# Fitting a nanobody to a DUF2283 protein, side chain by side chain

A lone arginine supplies the only positive charge in a site otherwise made of acidic, aromatic and smaller neutral residues. The site belongs to our target, a DUF2283 domain-containing protein from a Verrucomicrobiota bacterium.

Target sequence: MKITYDPEVDAAYIYLTEQRGEVTTVKANENVFLDYGAADELVGIEILDASQVLGFDRAHPRITIDKALAVCAA

Starting nanobody (VHH): QVQLVEYGGGSVQAGGYLRLSCVASGSVSEIFSTGWYRQAPGKERELVASILRTGRTVYADSVKGRFTISRDNAKNTVYLQMNSLKPEDTAVYYCAAKLLDNFDIDYWGQGTQVTVSS

Every structure here is a model, and every verdict on binding is computed rather than measured. Numbering runs sequentially along each chain, without an antibody scheme. Each round mutates the best nanobody so far, the working design, and is judged against it.

## Round 1: p.Phe103Leu

Phe103, in the binder's CDR3, rests against target Thr4 and Asp6. With leucine there, predicted binding is probably indistinguishable from the starting design's, which stays in place. Leu103 touches only Thr4, so the ring's contact with Asp6 seems dispensable.

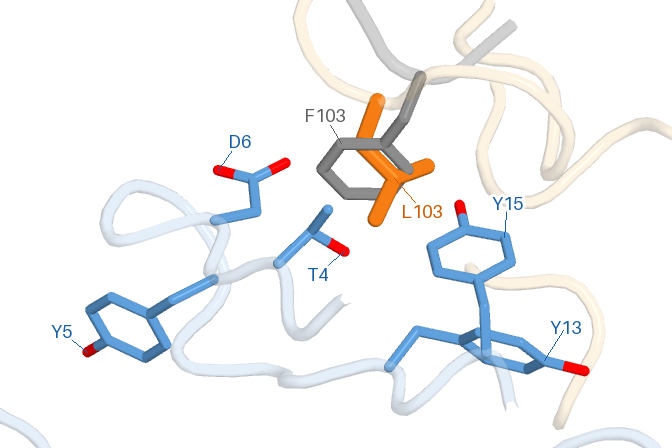
The p.Phe103Leu mutation near target Thr4, Asp6 and Tyr13, with the old side chain gray, the new one orange and target residues blue. Here and below, any dashes link polar atoms that lie close in one sampled model; the text follows the consensus of the predictions, so the two can differ.

## Round 2: p.Ser33Arg

Ser33, in CDR1, has no lasting contact with the target. The modeled complex suggests that arginine tightens binding, and it joins the working design. Arg33 forms salt bridges with target Asp6 and Glu8 and leans on Val9. Its long, positive side chain apparently reaches acids that serine cannot.

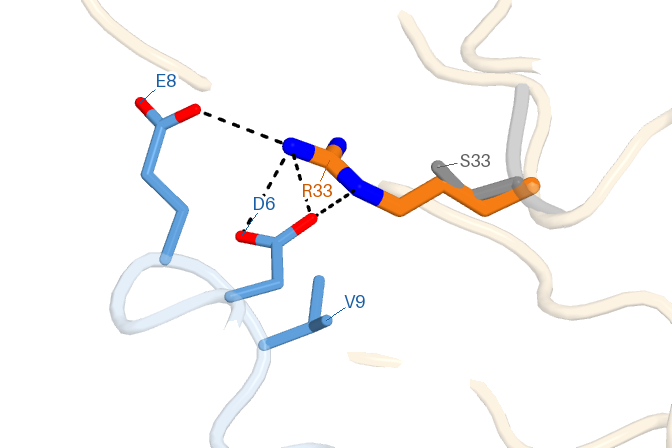
The p.Ser33Arg mutation beside target Asp6, Glu8 and Val9.

## Round 3: p.Phe32Tyr/p.Arg53Lys/p.Leu100Tyr

Binder Phe32 touches target Glu46. In CDR2, Arg53 hydrogen-bonds to target Thr25 and pairs with Asp35 and Glu46. In CDR3, Leu100 meets target Tyr13 and makes a backbone hydrogen bond to Tyr15.

After these mutations, predicted affinity is about level, so none is kept. Tyr32 adds target Asp6, while Tyr100 adds Arg20 and a hydrogen bond to Glu46. Lys53 loses the arginine's bonds and sits near the like-charged target Arg20. Gains and losses may cancel.

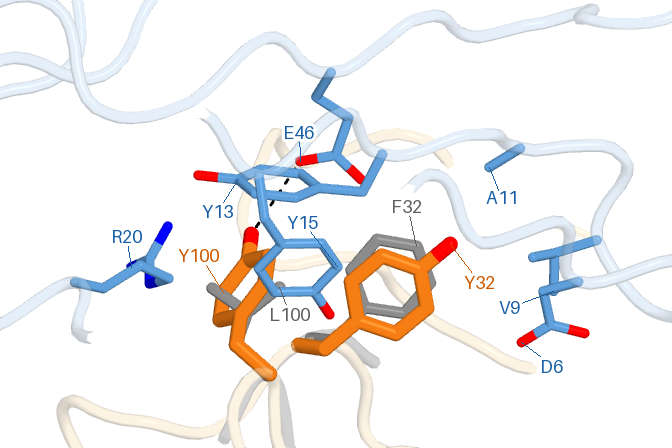
The p.Leu100Tyr and p.Phe32Tyr mutations among target Asp6, Tyr13, Tyr15, Arg20 and Glu46.

## Round 4: p.Leu100Phe

Leu100, next to target Tyr13 and Tyr15, now changes alone. With phenylalanine, the interaction is predicted to be favored, and the mutation carries forward.

Phe100 keeps those contacts and reaches target Arg20, plausibly because a flat ring suits both tyrosine and arginine neighbors. Elsewhere, binder Glu30 pairs with Arg20 and Phe32 touches target Asp6, though binder Arg53 also comes close to Arg20's positive charge.

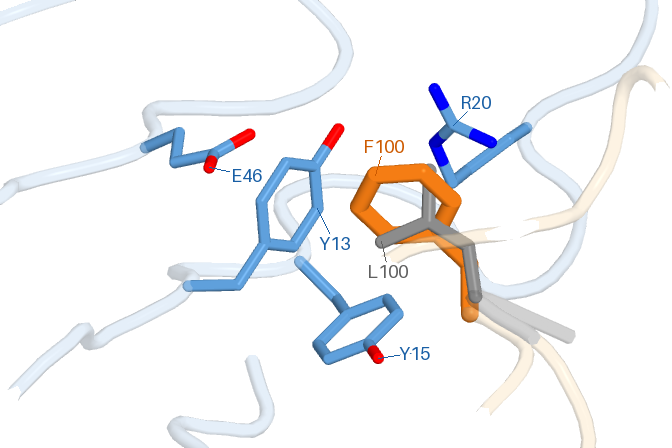
The p.Leu100Phe mutation with target Tyr13, Tyr15, Arg20 and Glu46.

## Round 5: p.Phe100Glu

Phe100 lies against target Tyr13 and Arg20, its backbone bonded to Tyr15. Glutamate is flagged as probably far looser than the working design and is dropped. The model cannot place this binder reliably, leaving no contacts to interpret. Losing the ring and putting an acid near target Glu46 could both hurt.

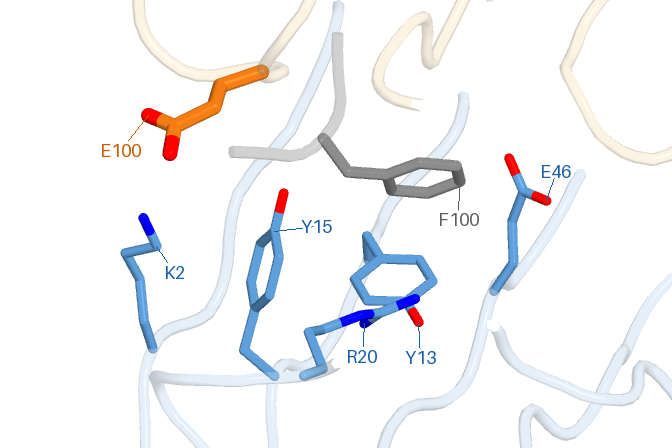
The p.Phe100Glu mutation with target Tyr13, Tyr15, Arg20 and Glu46.

## Round 6: p.Arg53Tyr

Arg53 bonds to target Thr25, Asp35 and Glu46, with Arg20 nearby. Modeling suggests that tyrosine loosens binding, so arginine stays.

Tyr53 touches and hydrogen-bonds to both acids but cannot form salt bridges, which likely outweighs escaping Arg20's repulsion. Binder Thr54 and Phe100 gain contacts, while Phe32 loses target Asp6 and Glu46, and binder Glu30 loses Arg20.

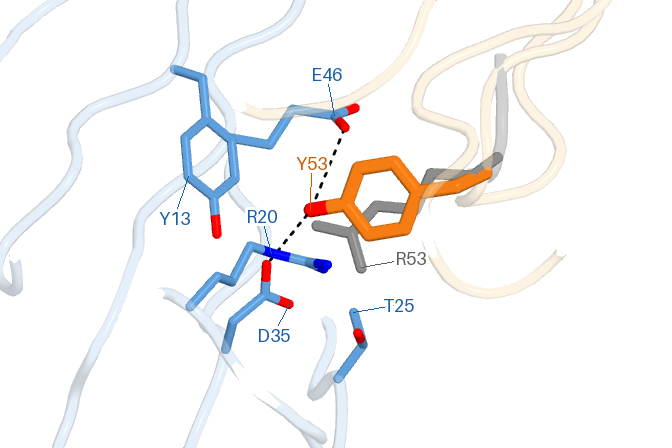
The p.Arg53Tyr mutation near target Arg20, Thr25, Asp35 and Glu46.

## Round 7: p.Ser50Asp

Ser50, in CDR2, just grazes target Val9. After the switch to aspartate, the binder is expected to lose a great deal of affinity, and serine remains. No trustworthy arrangement of the complex emerges. Perhaps a negative charge is unwelcome beside a valine in a loop that also carries the acidic target Glu8.

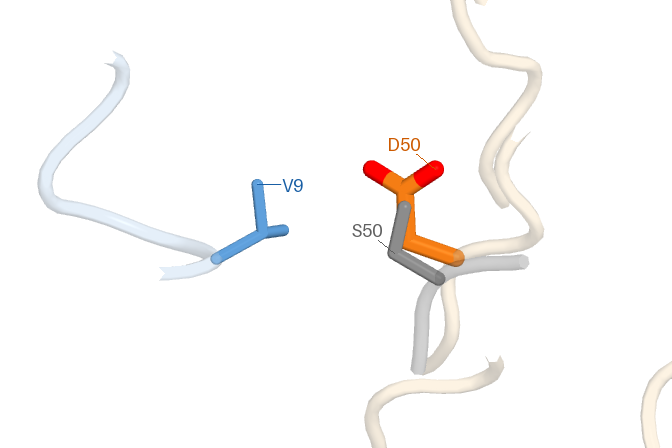
The p.Ser50Asp mutation next to target Val9.

## Round 8: p.Thr54Ala

Thr54, in CDR2, sits against target Phe33. With alanine, the modeled interaction is disfavored, and the working design stands. Ala54 still touches Phe33, but its single methyl group presumably fills the space less well than branched threonine.

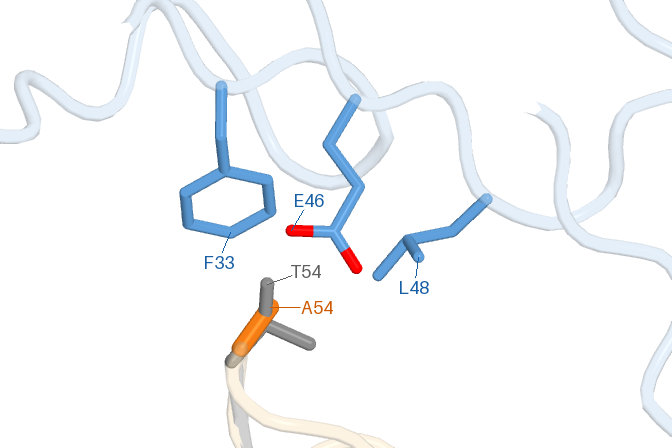
The p.Thr54Ala mutation facing target Phe33, Glu46 and Leu48.

## Round 9: p.Leu52Phe

Leu52, also in CDR2, contacts target Val9. The prediction flags phenylalanine as probably much looser, so leucine is retained.

Phe52 reaches target Ala11 and Leu48 as well as Val9, and binder Phe32 trades target Asp6 for Ala11. The extra contacts do not explain the loss, though a rigid ring may crowd this spot.

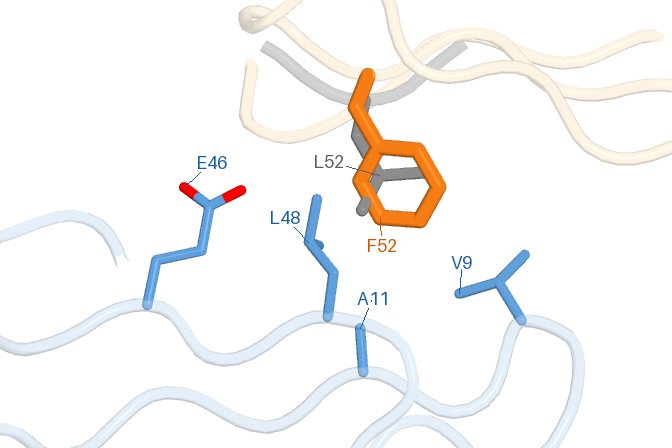
The p.Leu52Phe mutation with target Val9, Ala11 and Leu48.

## Round 10: p.Thr54Ser

Thr54, the partner of target Phe33, gives up a methyl group and keeps its hydroxyl. The modeled complex suggests that this loosens binding sharply, and threonine stays.

Ser54 still meets Phe33, while binder Arg56 loses a hydrogen bond to target Asn31. Taken with the alanine result, this suggests that branched, nonpolar bulk matters more here than a hydroxyl.

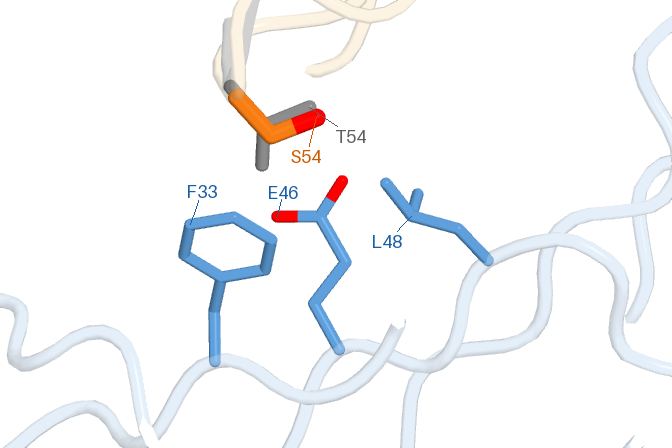
The p.Thr54Ser mutation beside target Phe33, Glu46 and Leu48.

## Round 11: p.Arg33Met

Binder Arg33 bridges target Asp6 and Glu8 and touches Val9. With methionine, computed affinity falls steeply, so the mutation is discarded.

Met33 retains Val9 but neither salt bridge. Binder Phe32 also slips off Asp6, and framework Tyr37 no longer rests against Glu8. Methionine offers length without charge, which points to charge as arginine's main contribution.

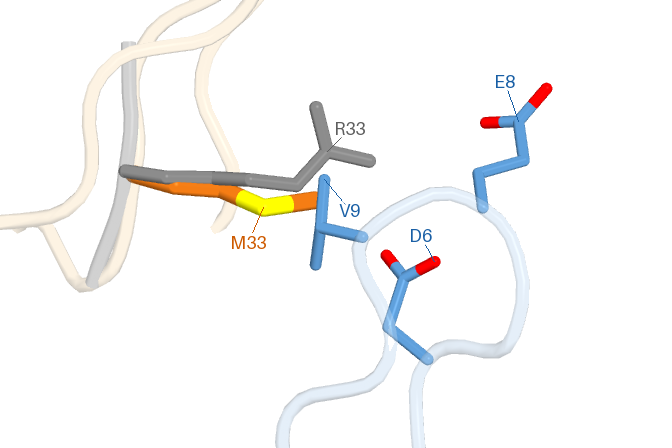
The p.Arg33Met mutation near target Asp6, Glu8 and Val9.

## Round 12: p.Val58Phe

Val58, in CDR2, nestles against target Val9. Phenylalanine is predicted to disfavor the interaction and is not adopted. Phe58 touches the same valine, and binder Phe32 picks up target Ala11. These contacts leave the decline unexplained, though the larger ring finds no new partner.

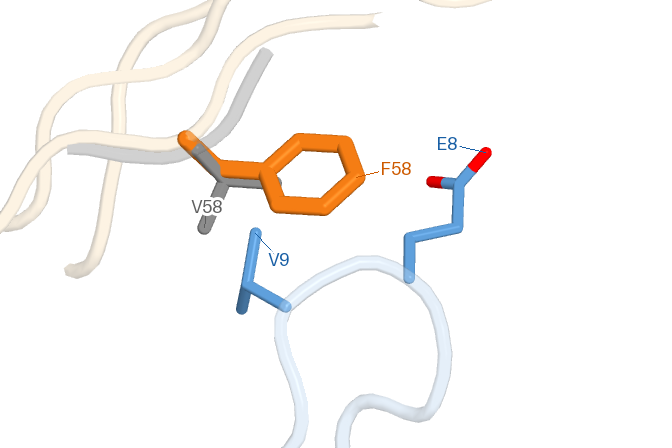
The p.Val58Phe mutation alongside target Glu8 and Val9.

## Round 13: p.Arg53Tyr/p.Thr54Ser

Arg53 holds target Thr25, Asp35 and Glu46, while Thr54 meets target Phe33. The pair of mutations is flagged as probably far looser in the model, and both are dropped.

Tyr53 now only skims its surroundings. Ser54 keeps Phe33 and gains a hydrogen bond to Glu46, but binder Arg56 again loses target Asn31. Each mutation was unfavorable alone, and neither appears to rescue the other.

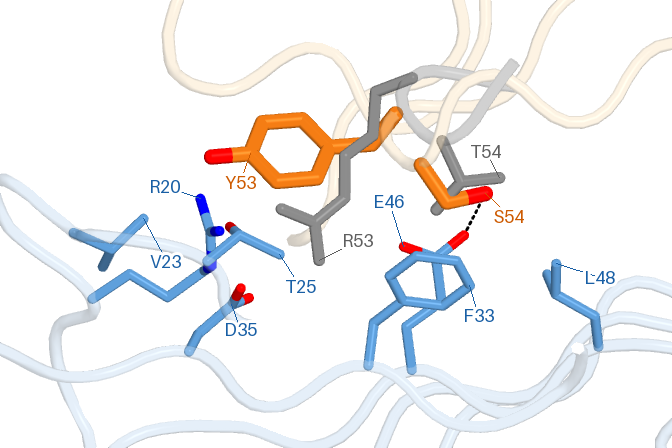
The p.Arg53Tyr/p.Thr54Ser mutations among target Arg20, Thr25, Phe33, Asp35 and Glu46.

## Round 14: p.Ser50Lys/p.Arg56Lys

Ser50 brushes target Val9. Arg56, in CDR2, hydrogen-bonds to target Asn31 and the backbone of target Glu30, touches Leu48 and pairs with Asp49. Modeling suggests that the two lysines greatly loosen binding, so neither is kept.

Lys56 retains only the Asp49 salt bridge. Lys50 pairs with target Asp6 and Glu8, while binder Arg33 loses Glu8 and gains target Glu46. Competition for the same acids, the loss of Arg56's network, or both could be responsible.

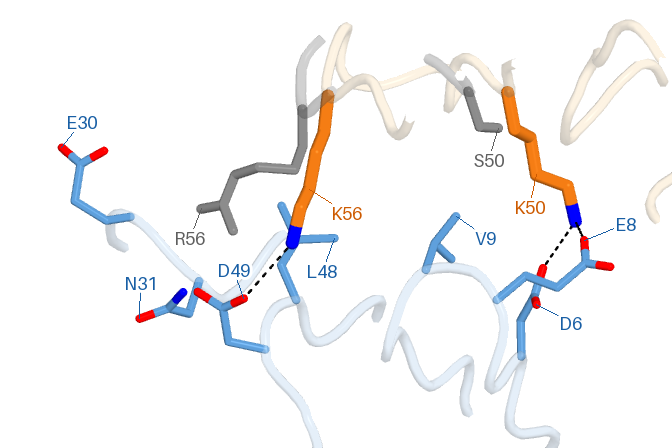
The p.Ser50Lys/p.Arg56Lys mutations with target Asp6, Glu8, Glu30, Asn31, Leu48 and Asp49.

## Round 15: p.Thr54Val/p.Asp106Tyr

Thr54 contacts target Phe33, while Asp106, in CDR3, has no consistent target partner. After both mutations, the binder shows a predicted gain in affinity and becomes the working design.

Val54, branched like threonine but wholly nonpolar, touches target Phe33, Glu46 and Leu48. Tyr106 hydrogen-bonds to target Glu8, and the swap removes a negative charge near an acidic surface. Binder Lys98 gains a salt bridge to target Asp6, and Phe100 rests on target Tyr15, though Arg56 loses target Asn31. Either mutation could be driving the gain.

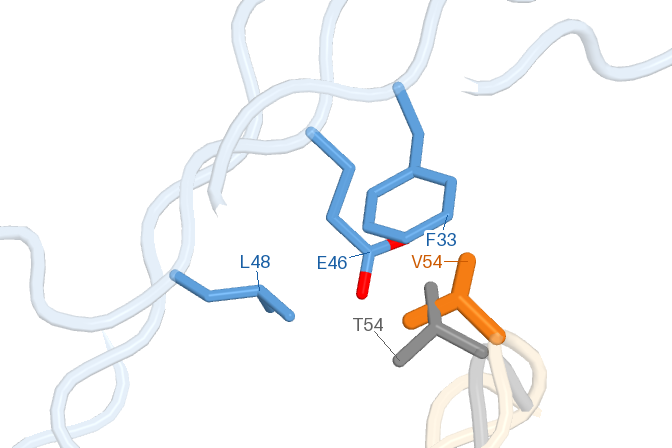
The p.Thr54Val mutation with target Phe33, Glu46 and Leu48.

## Round 16: p.Phe100His/p.Phe103Met/p.Tyr106Leu

Phe100 lies against target Tyr13, Tyr15 and Arg20. Phe103 covers target Thr4, Tyr5 and Asp6, and Tyr106 bonds to target Glu8. Under this variant, the interaction is predicted to be favored, and all three mutations carry forward.

His100 keeps the same three neighbors and hydrogen-bonds to Tyr15. Met103 touches only Thr4, and Leu106 has no regular contact. Binder Lys98 now also presses against Asp6, perhaps given room by the smaller side chains. The contacts do not clearly explain the gain, and no single mutation can be credited.

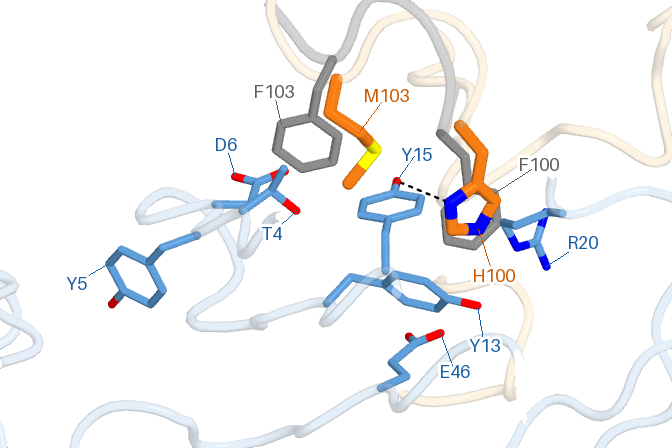
The p.Phe100His and p.Phe103Met mutations near target Thr4, Asp6, Tyr13, Tyr15 and Arg20.

## What this target wants

The best design overall comes from round 16 and differs from the start by p.Ser33Arg/p.Thr54Val/p.Leu100His/p.Phe103Met/p.Asp106Leu. It is predicted to bind far better, with a confidently modeled interface.

Final sequence: QVQLVEYGGGSVQAGGYLRLSCVASGSVSEIFRTGWYRQAPGKERELVASILRVGRTVYADSVKGRFTISRDNAKNTVYLQMNSLKPEDTAVYYCAAKLHDNMDILYWGQGTQVTVSS

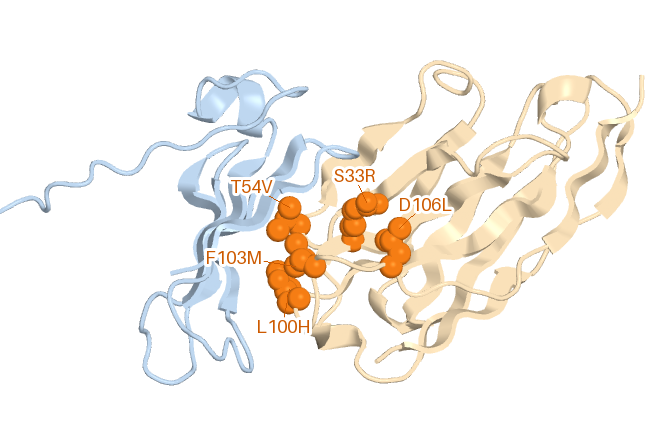
The final complex, with the target pale blue, the binder pale orange and side chains that differ from the start as orange spheres.

The predictions favor well-placed positive charges. Binder Arg33 serves target Asp6 and Glu8, Arg53 serves Asp35 and Glu46, and Arg56 serves Asp49. Binder Lys98 adds support at Asp6, while framework Tyr37 and Leu47 flank Glu8.

Between the charges, the models favor a close fit: binder Leu52 and Val58 around target Val9, a branched residue such as valine at 54 against target Phe33 and Leu48, and a phenylalanine or histidine ring at 100 beside target Tyr13, Tyr15 and Arg20. Binder position 103 looks more forgiving, and 106 appears to need no direct contact.

The predictions argue against acids at binder positions 50 or 100, phenylalanine at 52 or 58, shrinking 54, removing the charge at 33 or 53, and installing lysines at 50 and 56 together.